The target is a monoamine oxidase from Halobacteria, possibly just one domain of it: MAGEFDTVDVGDSFTTSGRTITEADVVNFAGVSGDFNHLHTNAERMADSGYGERIAHGALVFSVVTGLLWQARDEAEKRHMVAFYGIDRLRFIKPVFLGETIHVEAEIVDTERRDHPVATGVVRTEVTAVNQADDAVFSAEFLTLRR

The starting design is a 94-residue minibinder: DNPKYPNAPSKDELVAVIEDVMKHPKIKDFSRKIAQAMIQYIRNTPNKSYPVAFADAMGLDDDERERLLGASSAEGQAMLRDWLYDHFGLDPSQ

Folding the sequences together gives this model.
């Protein structure tokens, strides 16, 4: 009952807690992804660049956003989540520097029933990651399978 | 160990170069941790993909790639050492 697909309303919104992106996050993500590009790893070179500092991997920011969205769900919602289904309109709007804090602002923008073996339908959520200065740094529409 | 690239350094030889660079007295903590992550990446690289996958992951330019893959193991090791010193902002005379 609570947390089921049929309880999801278009226009429902929420905001997550914040998460600071650290050097440790970049080290771990470089190792996992194999992306050792100087943009993320070479502090001296980046100091002389148009960015002025090392930047987080775009995909690291995306990964942190998925974690924040999961943590923000209550237990009833978590029990009815089946899978991350897809993502549309992903944009890396602004670089995220090491030491910056992001949080996520989310709104349900569509639901669609599906004939699926283990899920009732797809929930489309508009997702914006925002830094400590209230600048949007990431946006996408997340599609999740829910039962 | 890839027969297509008989002159490339082995995984163990590349790891040894990276470990030696990590001992540099001026290496910053972040750079040492990045170097450790590079070692783990090498160890997880499938033998069929090595050494090309490592060269691609580091973002080597065409000249650097040719020296790593095609010169000799000694030249590939020297190229990687010089590349790491530059990448981590270290004095190459060390």
């Amino acid at each position: 009952m609570a947390g089921e697909f049929d309880t999801v309303d278009v226009g429902d919104s929420f905001t997550t807690s914040g998460r600071t992106i650290t050097e440790a996050d970049v080290v771990n993500f470089a190792g996992v992804s194999g992306d050792f590009n100087h943009l993320h790893t070479n502090a001296e070179r980046m100091a002389d660049s148009g960015y002025g500092e090392r930047i987080a991997h775009g995909a690291l920011v995306f990964s942190v956003v998925t974690g924040l969205l999961w943590q923000a769900r209550d237990e009833a919602e978590k029990r009815h989540m089946v899978a991350f289904y897809g993502i549309d309109r992903l944009r890396f709007i602004k670089p995220v520097f090491l030491g910056e804090t992001i949080h996520v602002e989310a709104e349900i923008v569509d639901t669609e029933r599906r004939d699926h073996p283990v899920a009732t339908g797809v929930v489309r959520t508009e997702v914006t990651a925002v830094n400590q200065a209230d600048d949007a740094v990431f946006s996408a529409e997340f599609l999740t399978l829910r039962r | 160990d890839n027969p297509k690239y008989p002159n490339a350094p082995s995984k163990d030889e590349l790891v040894a170069v990276i470990e030696d660079v990590m001992k540099h007295p001026k290496i910053k903590d972040f750079s040492r941790k990045i170097a450790q992550a590079m070692i783990q990446y090498i160890r997880n690289t499938p033998n069929k993909s090595y050494p090309v996958a490592f060269a691609d992951a580091m973002g080597l330019d065409d000249d650097e790639r040719e020296r790593l893959l095609g010169a000799s193991s000694a030249e590939g090791q020297a190229m990687l050492r010089d590349w790491l010193y530059d990448h981590f902002g270290l004095d190459p005379s060390q």

The site on the target combines a helical stretch bearing Glu23, Val26 and Val27, a loop running from Gly34 through Phe36 to Asn37, and a patch around Thr41 and Asn42. The binder's second helix lies across it, presenting Phe30, Lys33, Ile34, Ala37, Met38 and Tyr41. Its third helix adds Ala57 and Met58, and its fifth adds His87.

All the structures and binding effects here come from computation, not measurement. Each design is made from the best one so far, called the parent, and compared with it.

## Design 1: positions 57 and 58

With alanine 57 to proline and methionine 58 to arginine, the binder likely ranks below the parent. In the parent, Ala57 rests against the target's Gly34 and Met58 against its Phe36, but the variant cannot be placed reliably. Proline may strain the helix, and arginine brings a charge to a nonpolar contact. Either could be responsible, and neither is kept.

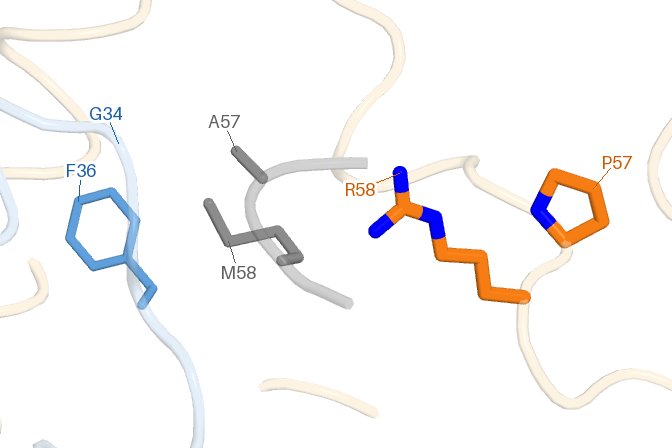
Alanine 57 to proline and methionine 58 to arginine, overlaid on the parent's pose near the target's Gly34 and Phe36, with old side chains gray, new ones orange and target residues blue. These views use one predicted model apiece and draw its polar contacts as dashes; a bond that most other predictions lack is treated as absent in the text.

## Design 2: positions 30 and 37

The binder with phenylalanine 30 to methionine and alanine 37 to glutamate should bind far less avidly than the parent. Phe30 normally nestles among the target's Glu23, Val26, Val27, Thr41 and Arg54, while Ala37 touches its Phe36. No convincing complex emerges after the edits. A flexible chain may be a poor substitute for the flat ring, and an acid may be unwelcome beside Phe36. Both are dropped.

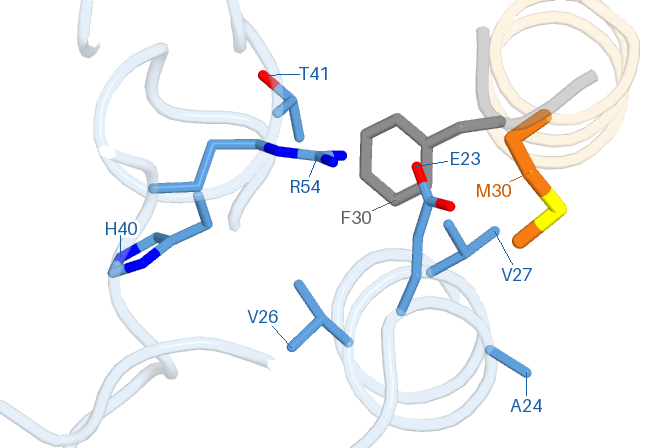
Phenylalanine 30 to methionine, among target residues including Glu23, Val26, Val27, Thr41 and Arg54.

## Design 3: positions 30 and 37 again

For phenylalanine 30 to tyrosine with alanine 37 to leucine, the predicted effect on binding is strongly unfavorable, and the parent stays. The binding mode becomes uncertain. Tyrosine keeps the ring but adds a hydroxyl that needs room and a polar partner, while leucine puts branched bulk beside the target's Phe36. The paired edits leave the cause open.

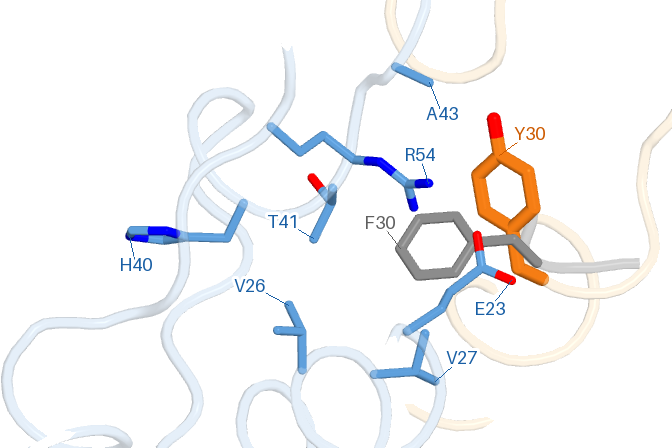
Phenylalanine 30 to tyrosine, near the target's Glu23, Val26, Val27, Thr41 and Arg54.

## Design 4: positions 38 and 41

Methionine 38 to phenylalanine plus tyrosine 41 to asparagine gives a much weaker predicted hit than the parent. Both original side chains lean on the target's Phe36, and the binder's Tyr41 also covers the target's Gly34. The variant finds no dependable placement, perhaps because a rigid ring crowds position 38 or because asparagine covers too little of the loop. Neither edit survives.

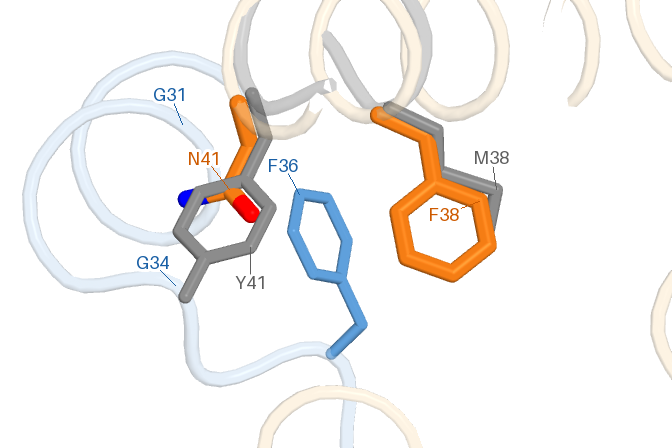
Methionine 38 to phenylalanine and tyrosine 41 to asparagine, beside the target's Gly31, Gly34 and Phe36.

## Design 5: position 87

Following histidine 87 to tyrosine, modelled binding is sharply reduced. The parent's His87 touches the target's His38, hydrogen bonds to its Thr41 and makes a backbone hydrogen bond with its Asn42. With tyrosine, the complex is too uncertain to read. This parent may not accommodate the longer ring, so histidine stays.

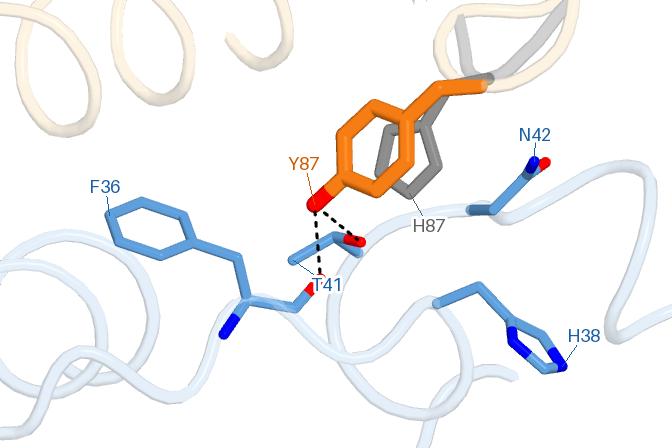
Histidine 87 to tyrosine, by the target's Phe36, His38, Thr41 and Asn42.

## Design 6: positions 34 and 41

With isoleucine 34 to phenylalanine and tyrosine 41 to serine, the binder likely ranks far below the parent. Ile34 fits between the target's Val27, Phe36 and Thr41, where a phenyl ring could be too big. Serine, meanwhile, gives up the aromatic surface that meets the target's Gly34 and Phe36. There is no trustworthy structure to tell these explanations apart, and both edits are discarded.

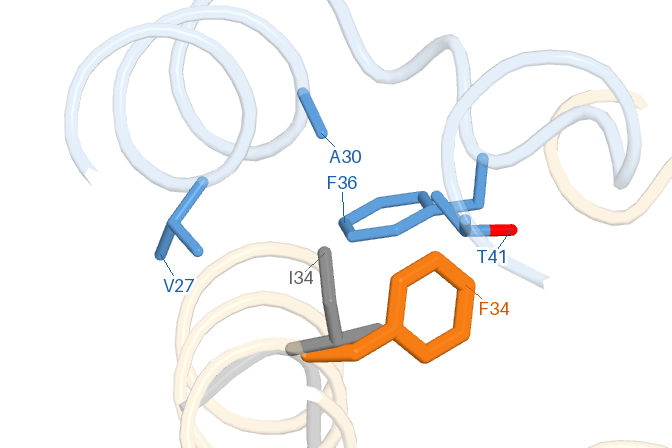
Isoleucine 34 to phenylalanine, overlaid on the parent's pose with the target's Val27, Ala30, Phe36 and Thr41.

## Design 7: position 87 again

The binder with histidine 87 to phenylalanine should bind much less avidly than the parent. Phenylalanine has no polar atoms in its side chain, so it cannot copy histidine's hydrogen bond to the target's Thr41, and the docking becomes unreliable. An aromatic ring alone seems insufficient in this parent, which stays in place.

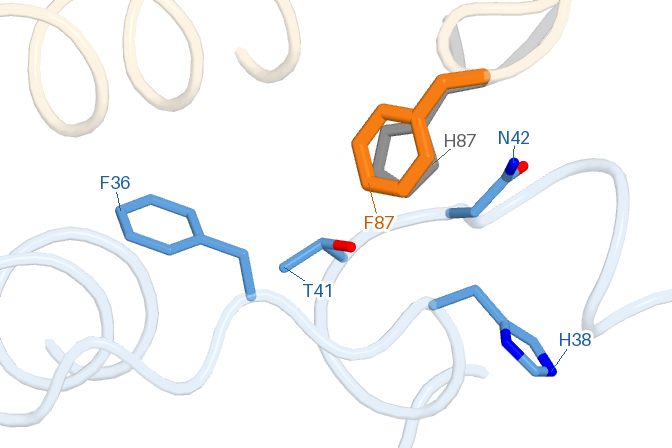
Histidine 87 to phenylalanine, by the target's Phe36, His38, Thr41 and Asn42.

## Design 8: position 37

The predicted effect of alanine 37 to lysine on binding is favorable. Alanine reaches only the target's Phe36, whereas lysine keeps that contact and extends to its Val27 and Gly31. No salt bridge appears, so the benefit probably comes from lysine's slender hydrocarbon stem, which can lie along the surface and leave its charged tip in water. Lys37 joins the parent.

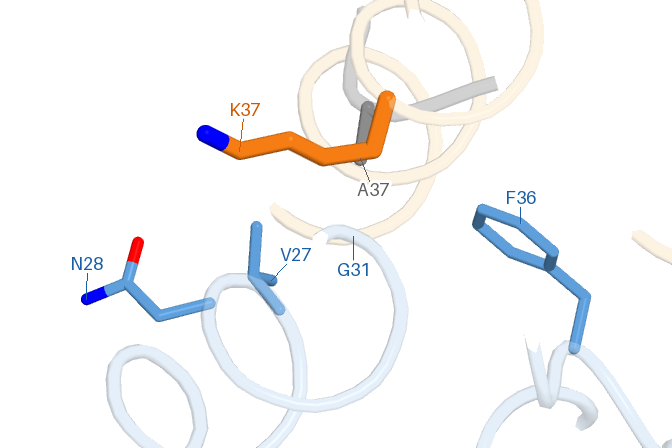
Alanine 37 to lysine, alongside the target's Val27, Asn28, Gly31 and Phe36.

## Design 9: position 38

Methionine 38 to alanine makes a weaker predicted hit than the parent. Alanine still touches the target's Phe36, and the binder's His87 picks up a packing contact with the target's Asn42. The partners alone do not explain the decline, but a methyl group presumably buries less of the Phe36 ring than methionine does. Met38 is retained.

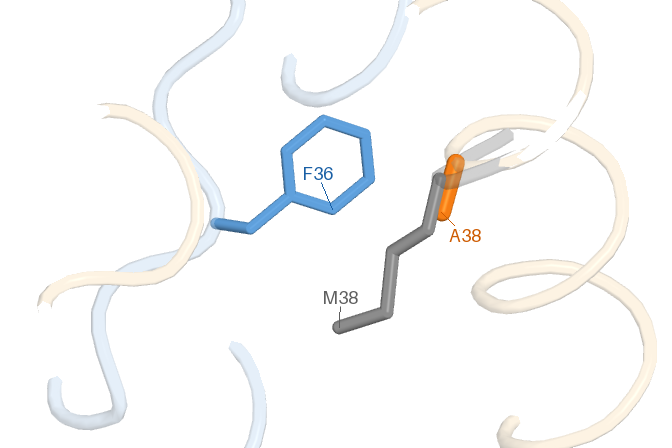
Methionine 38 to alanine, next to the target's Phe36.

## Design 10: position 30

After phenylalanine 30 to asparagine, expected binding falls steeply, and the model no longer settles on a clear arrangement. Asparagine is small and polar, so it probably cannot fill the space the ring occupies beside the target's Val26 and Val27. With no second edit involved, the loss traces to position 30, and phenylalanine stays.

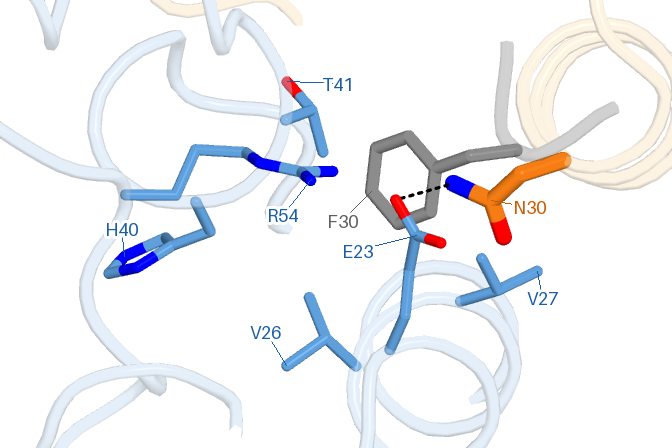
Phenylalanine 30 to asparagine, near the target's Glu23, Val26, Val27, Thr41 and Arg54.

## Design 11: positions 34 and 86

With isoleucine 34 to lysine and aspartate 86 to arginine, the binder likely ranks well below the parent, by a wide margin. Lysine brings a charge into the largely nonpolar space by the target's Val27 and Phe36, while arginine reverses the charge of a residue that only grazes the target's Asn42. Burying lysine is a plausible cost, though the complex is too uncertain to assign blame. Both edits are set aside.

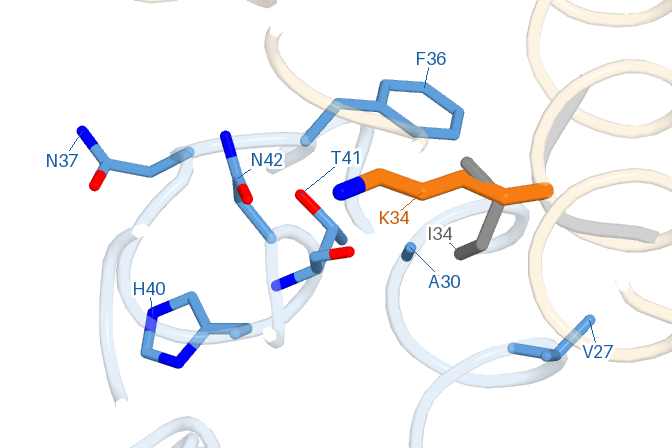
Isoleucine 34 to lysine, overlaid on the parent's pose among target residues including Val27, Phe36 and Thr41.

## Design 12: position 59

The binder with glycine 59 to histidine should bind more avidly than the parent. Gly59, in a binder loop, hardly reaches the target's Asn37. Histidine rests against that residue and hydrogen bonds to both it and the target's Asp35. A ring that can donate and accept hydrogen bonds seems well matched to this polar part of the target's loop. His59 is carried forward with Lys37.

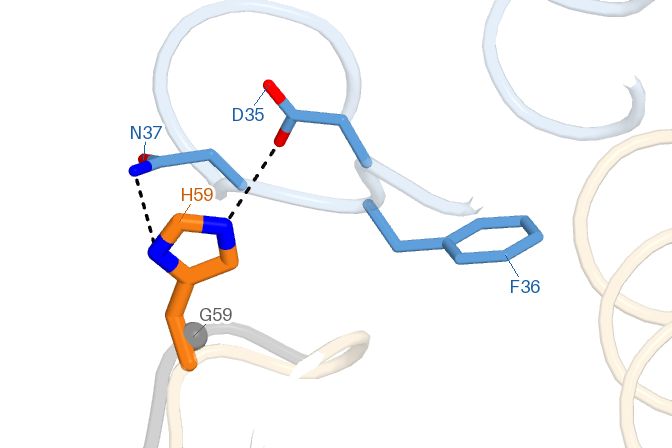
Glycine 59 to histidine, facing the target's Asp35, Phe36 and Asn37.

## Design 13: position 30 again

For phenylalanine 30 to leucine, the computed effect on binding is heavily unfavorable. Leucine is hydrophobic, yet the variant has no well-defined place on the target. A greasy side chain is apparently not enough: spanning the target's Glu23, Val26, Val27, Thr41 and Arg54 seems to take the size and flat shape of phenylalanine, which remains.

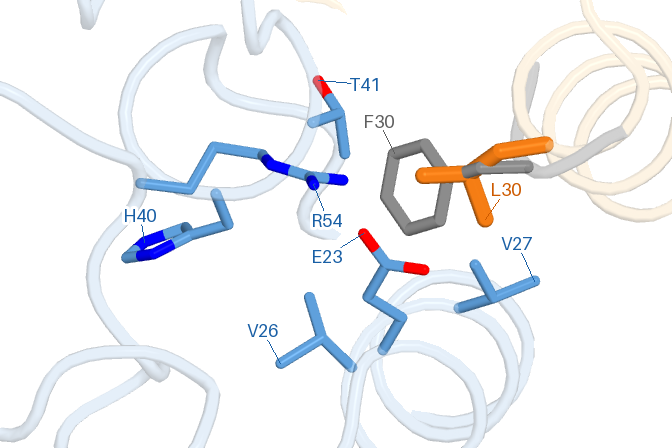
Phenylalanine 30 to leucine, near the target's Glu23, Val26, Val27, Thr41 and Arg54.

## Design 14: positions 34 and 38

Isoleucine 34 to valine with methionine 38 to glycine yields a far weaker predicted hit than the parent. Valine keeps the target's Phe36 and Thr41 but loses its Val27, and glycine only brushes Phe36. The binder's Phe30 also slips away from the target's Val26. Together the smaller residues appear to hollow out the interface, and glycine may loosen the helix too. Neither is kept.

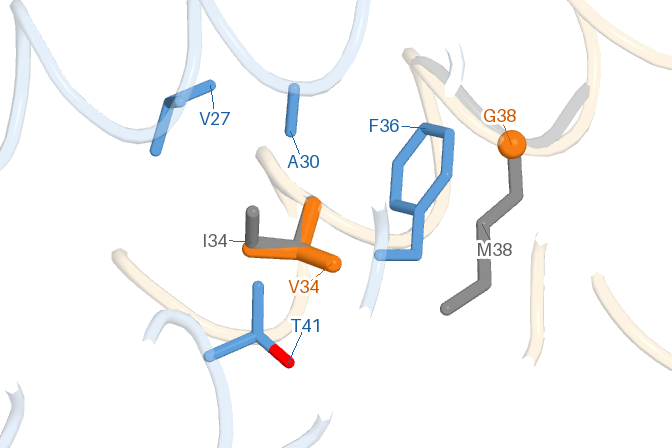
Isoleucine 34 to valine and methionine 38 to glycine, with the target's Val27, Ala30, Phe36 and Thr41.

## Design 15: positions 38 and 87

Following methionine 38 to isoleucine and histidine 87 to threonine, modelled binding is enhanced. Ile38 keeps the contact with the target's Phe36, although the binder's Ile34 loses its own. Thr87 gives up histidine's hydrogen bonds and its contact with the target's His38, and sits against the target's Thr41 and Asn42. Next door, the binder's Asp86 gains a hydrogen bond to that Asn42.

Compact, branched side chains may let the surfaces settle together, but neither edit can be credited separately. Both enter the parent.

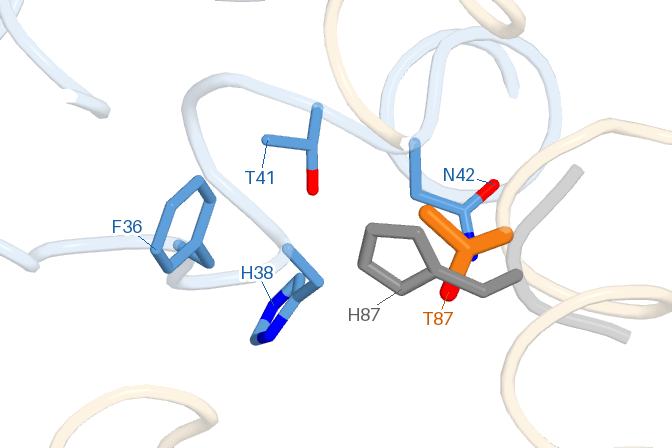
Histidine 87 to threonine, by the target's Phe36, His38, Thr41 and Asn42.

## Design 16: positions 37 and 86

With lysine 37 to aspartate and aspartate 86 to threonine, the binder likely ranks far below the parent, and its position on the target is unresolved. Aspartate is probably too short and polar to follow lysine across the target's Val27, Gly31 and Phe36. The other edit disturbs a residue that now hydrogen bonds to the target's Asn42 through both side chain and backbone. Either could matter, and both are dropped.

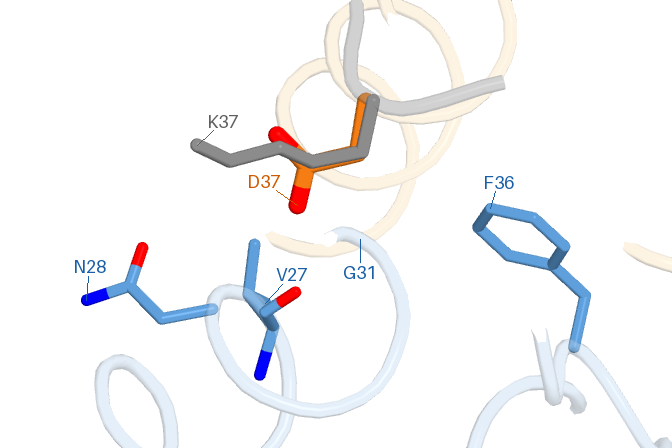
Lysine 37 to aspartate, alongside the target's Val27, Asn28, Gly31 and Phe36.

## Design 17: position 87 revisited

The binder with threonine 87 to tyrosine should bind about as avidly as the parent. Where threonine simply rests on the target's Thr41 and Asn42, tyrosine touches its His38 and Thr41, hydrogen bonds to Thr41 and the Phe36 backbone, and makes a backbone hydrogen bond with Asn42. The binder's Asp86 trades a hydrogen bond to Asn42 for a salt bridge with the target's Arg45, and the binder's Phe30 loses the target's Arg54.

Gains and losses seem to cancel, so Thr87 stays. Tyrosine fares much worse against the starting parent in design 5, which suggests that its fit depends on the rest of the binder.

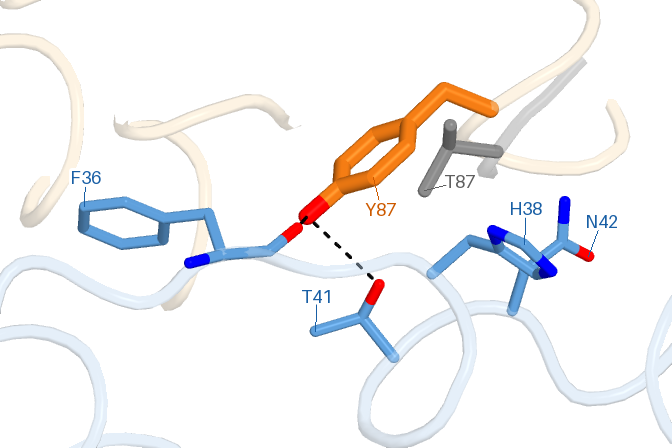
Threonine 87 to tyrosine, by the target's Phe36, His38, Thr41 and Asn42.

## Design 18: position 57

The predicted effect of alanine 57 to methionine on binding is strongly unfavorable. In this parent, Ala57 lies close enough to the target's Phe36 for their backbones to hydrogen bond. With methionine, no credible complex forms in the model, possibly because the longer side chain prevents that close approach. Alanine stays.

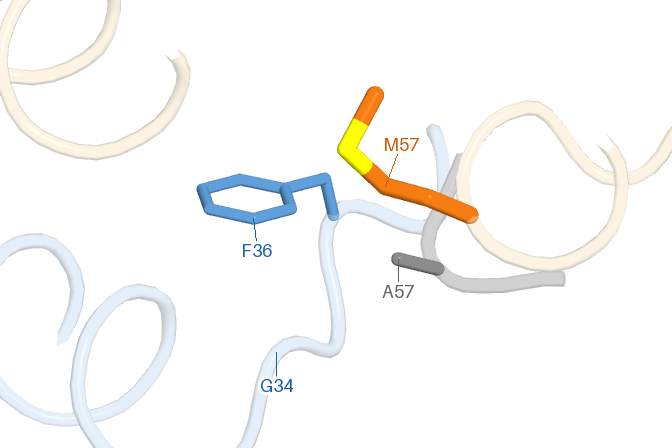
Alanine 57 to methionine, overlaid on the parent's pose near the target's Gly34 and Phe36.

## The best design and what this target wants

The best binder is design 15, which carries Lys37, Ile38, His59 and Thr87: DNPKYPNAPSKDELVAVIEDVMKHPKIKDFSRKIAQKIIQYIRNTPNKSYPVAFADAMHLDDDERERLLGASSAEGQAMLRDWLYDTFGLDPSQ

Its interface is modelled with confidence, and it is predicted to bind far better than the starting design.

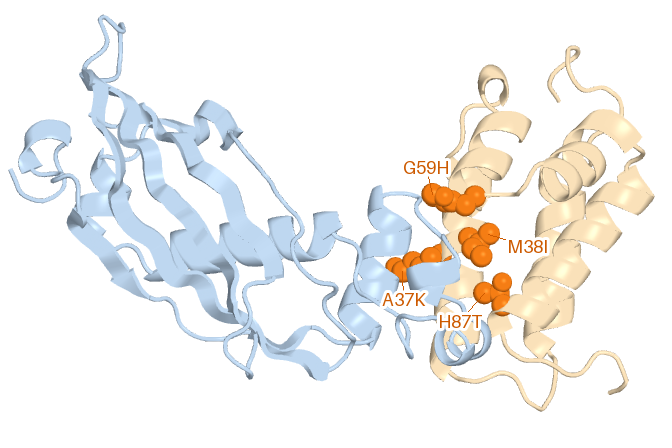
The whole final complex, with the target pale blue, the binder pale orange and the side chains that differ from the start as orange spheres.

The predictions favor a closely fitted nonpolar center. On the binder, that means phenylalanine at 30, Ile34 against the target's Val27 and Thr41, and a medium-sized hydrophobic side chain at 38 against its Phe36. The binder's Tyr41 and Met58 also meet that ring and look worth keeping, though they, like Ile34, are changed only in paired edits.

Around this center, the predictions favor a long lysine at binder position 37, a small alanine at 57, and histidine at 59 to hydrogen bond with the target's Asp35 and Asn37. Near the target's Thr41 and Asn42, they favor Asp86 with Thr87, while Tyr87 does comparably only in the later background.

The changes to avoid are replacing Phe30, shrinking position 38 and enlarging position 57. Paired edits also caution against a charge or a ring at 34, an acid at 37 and a small polar residue at 41.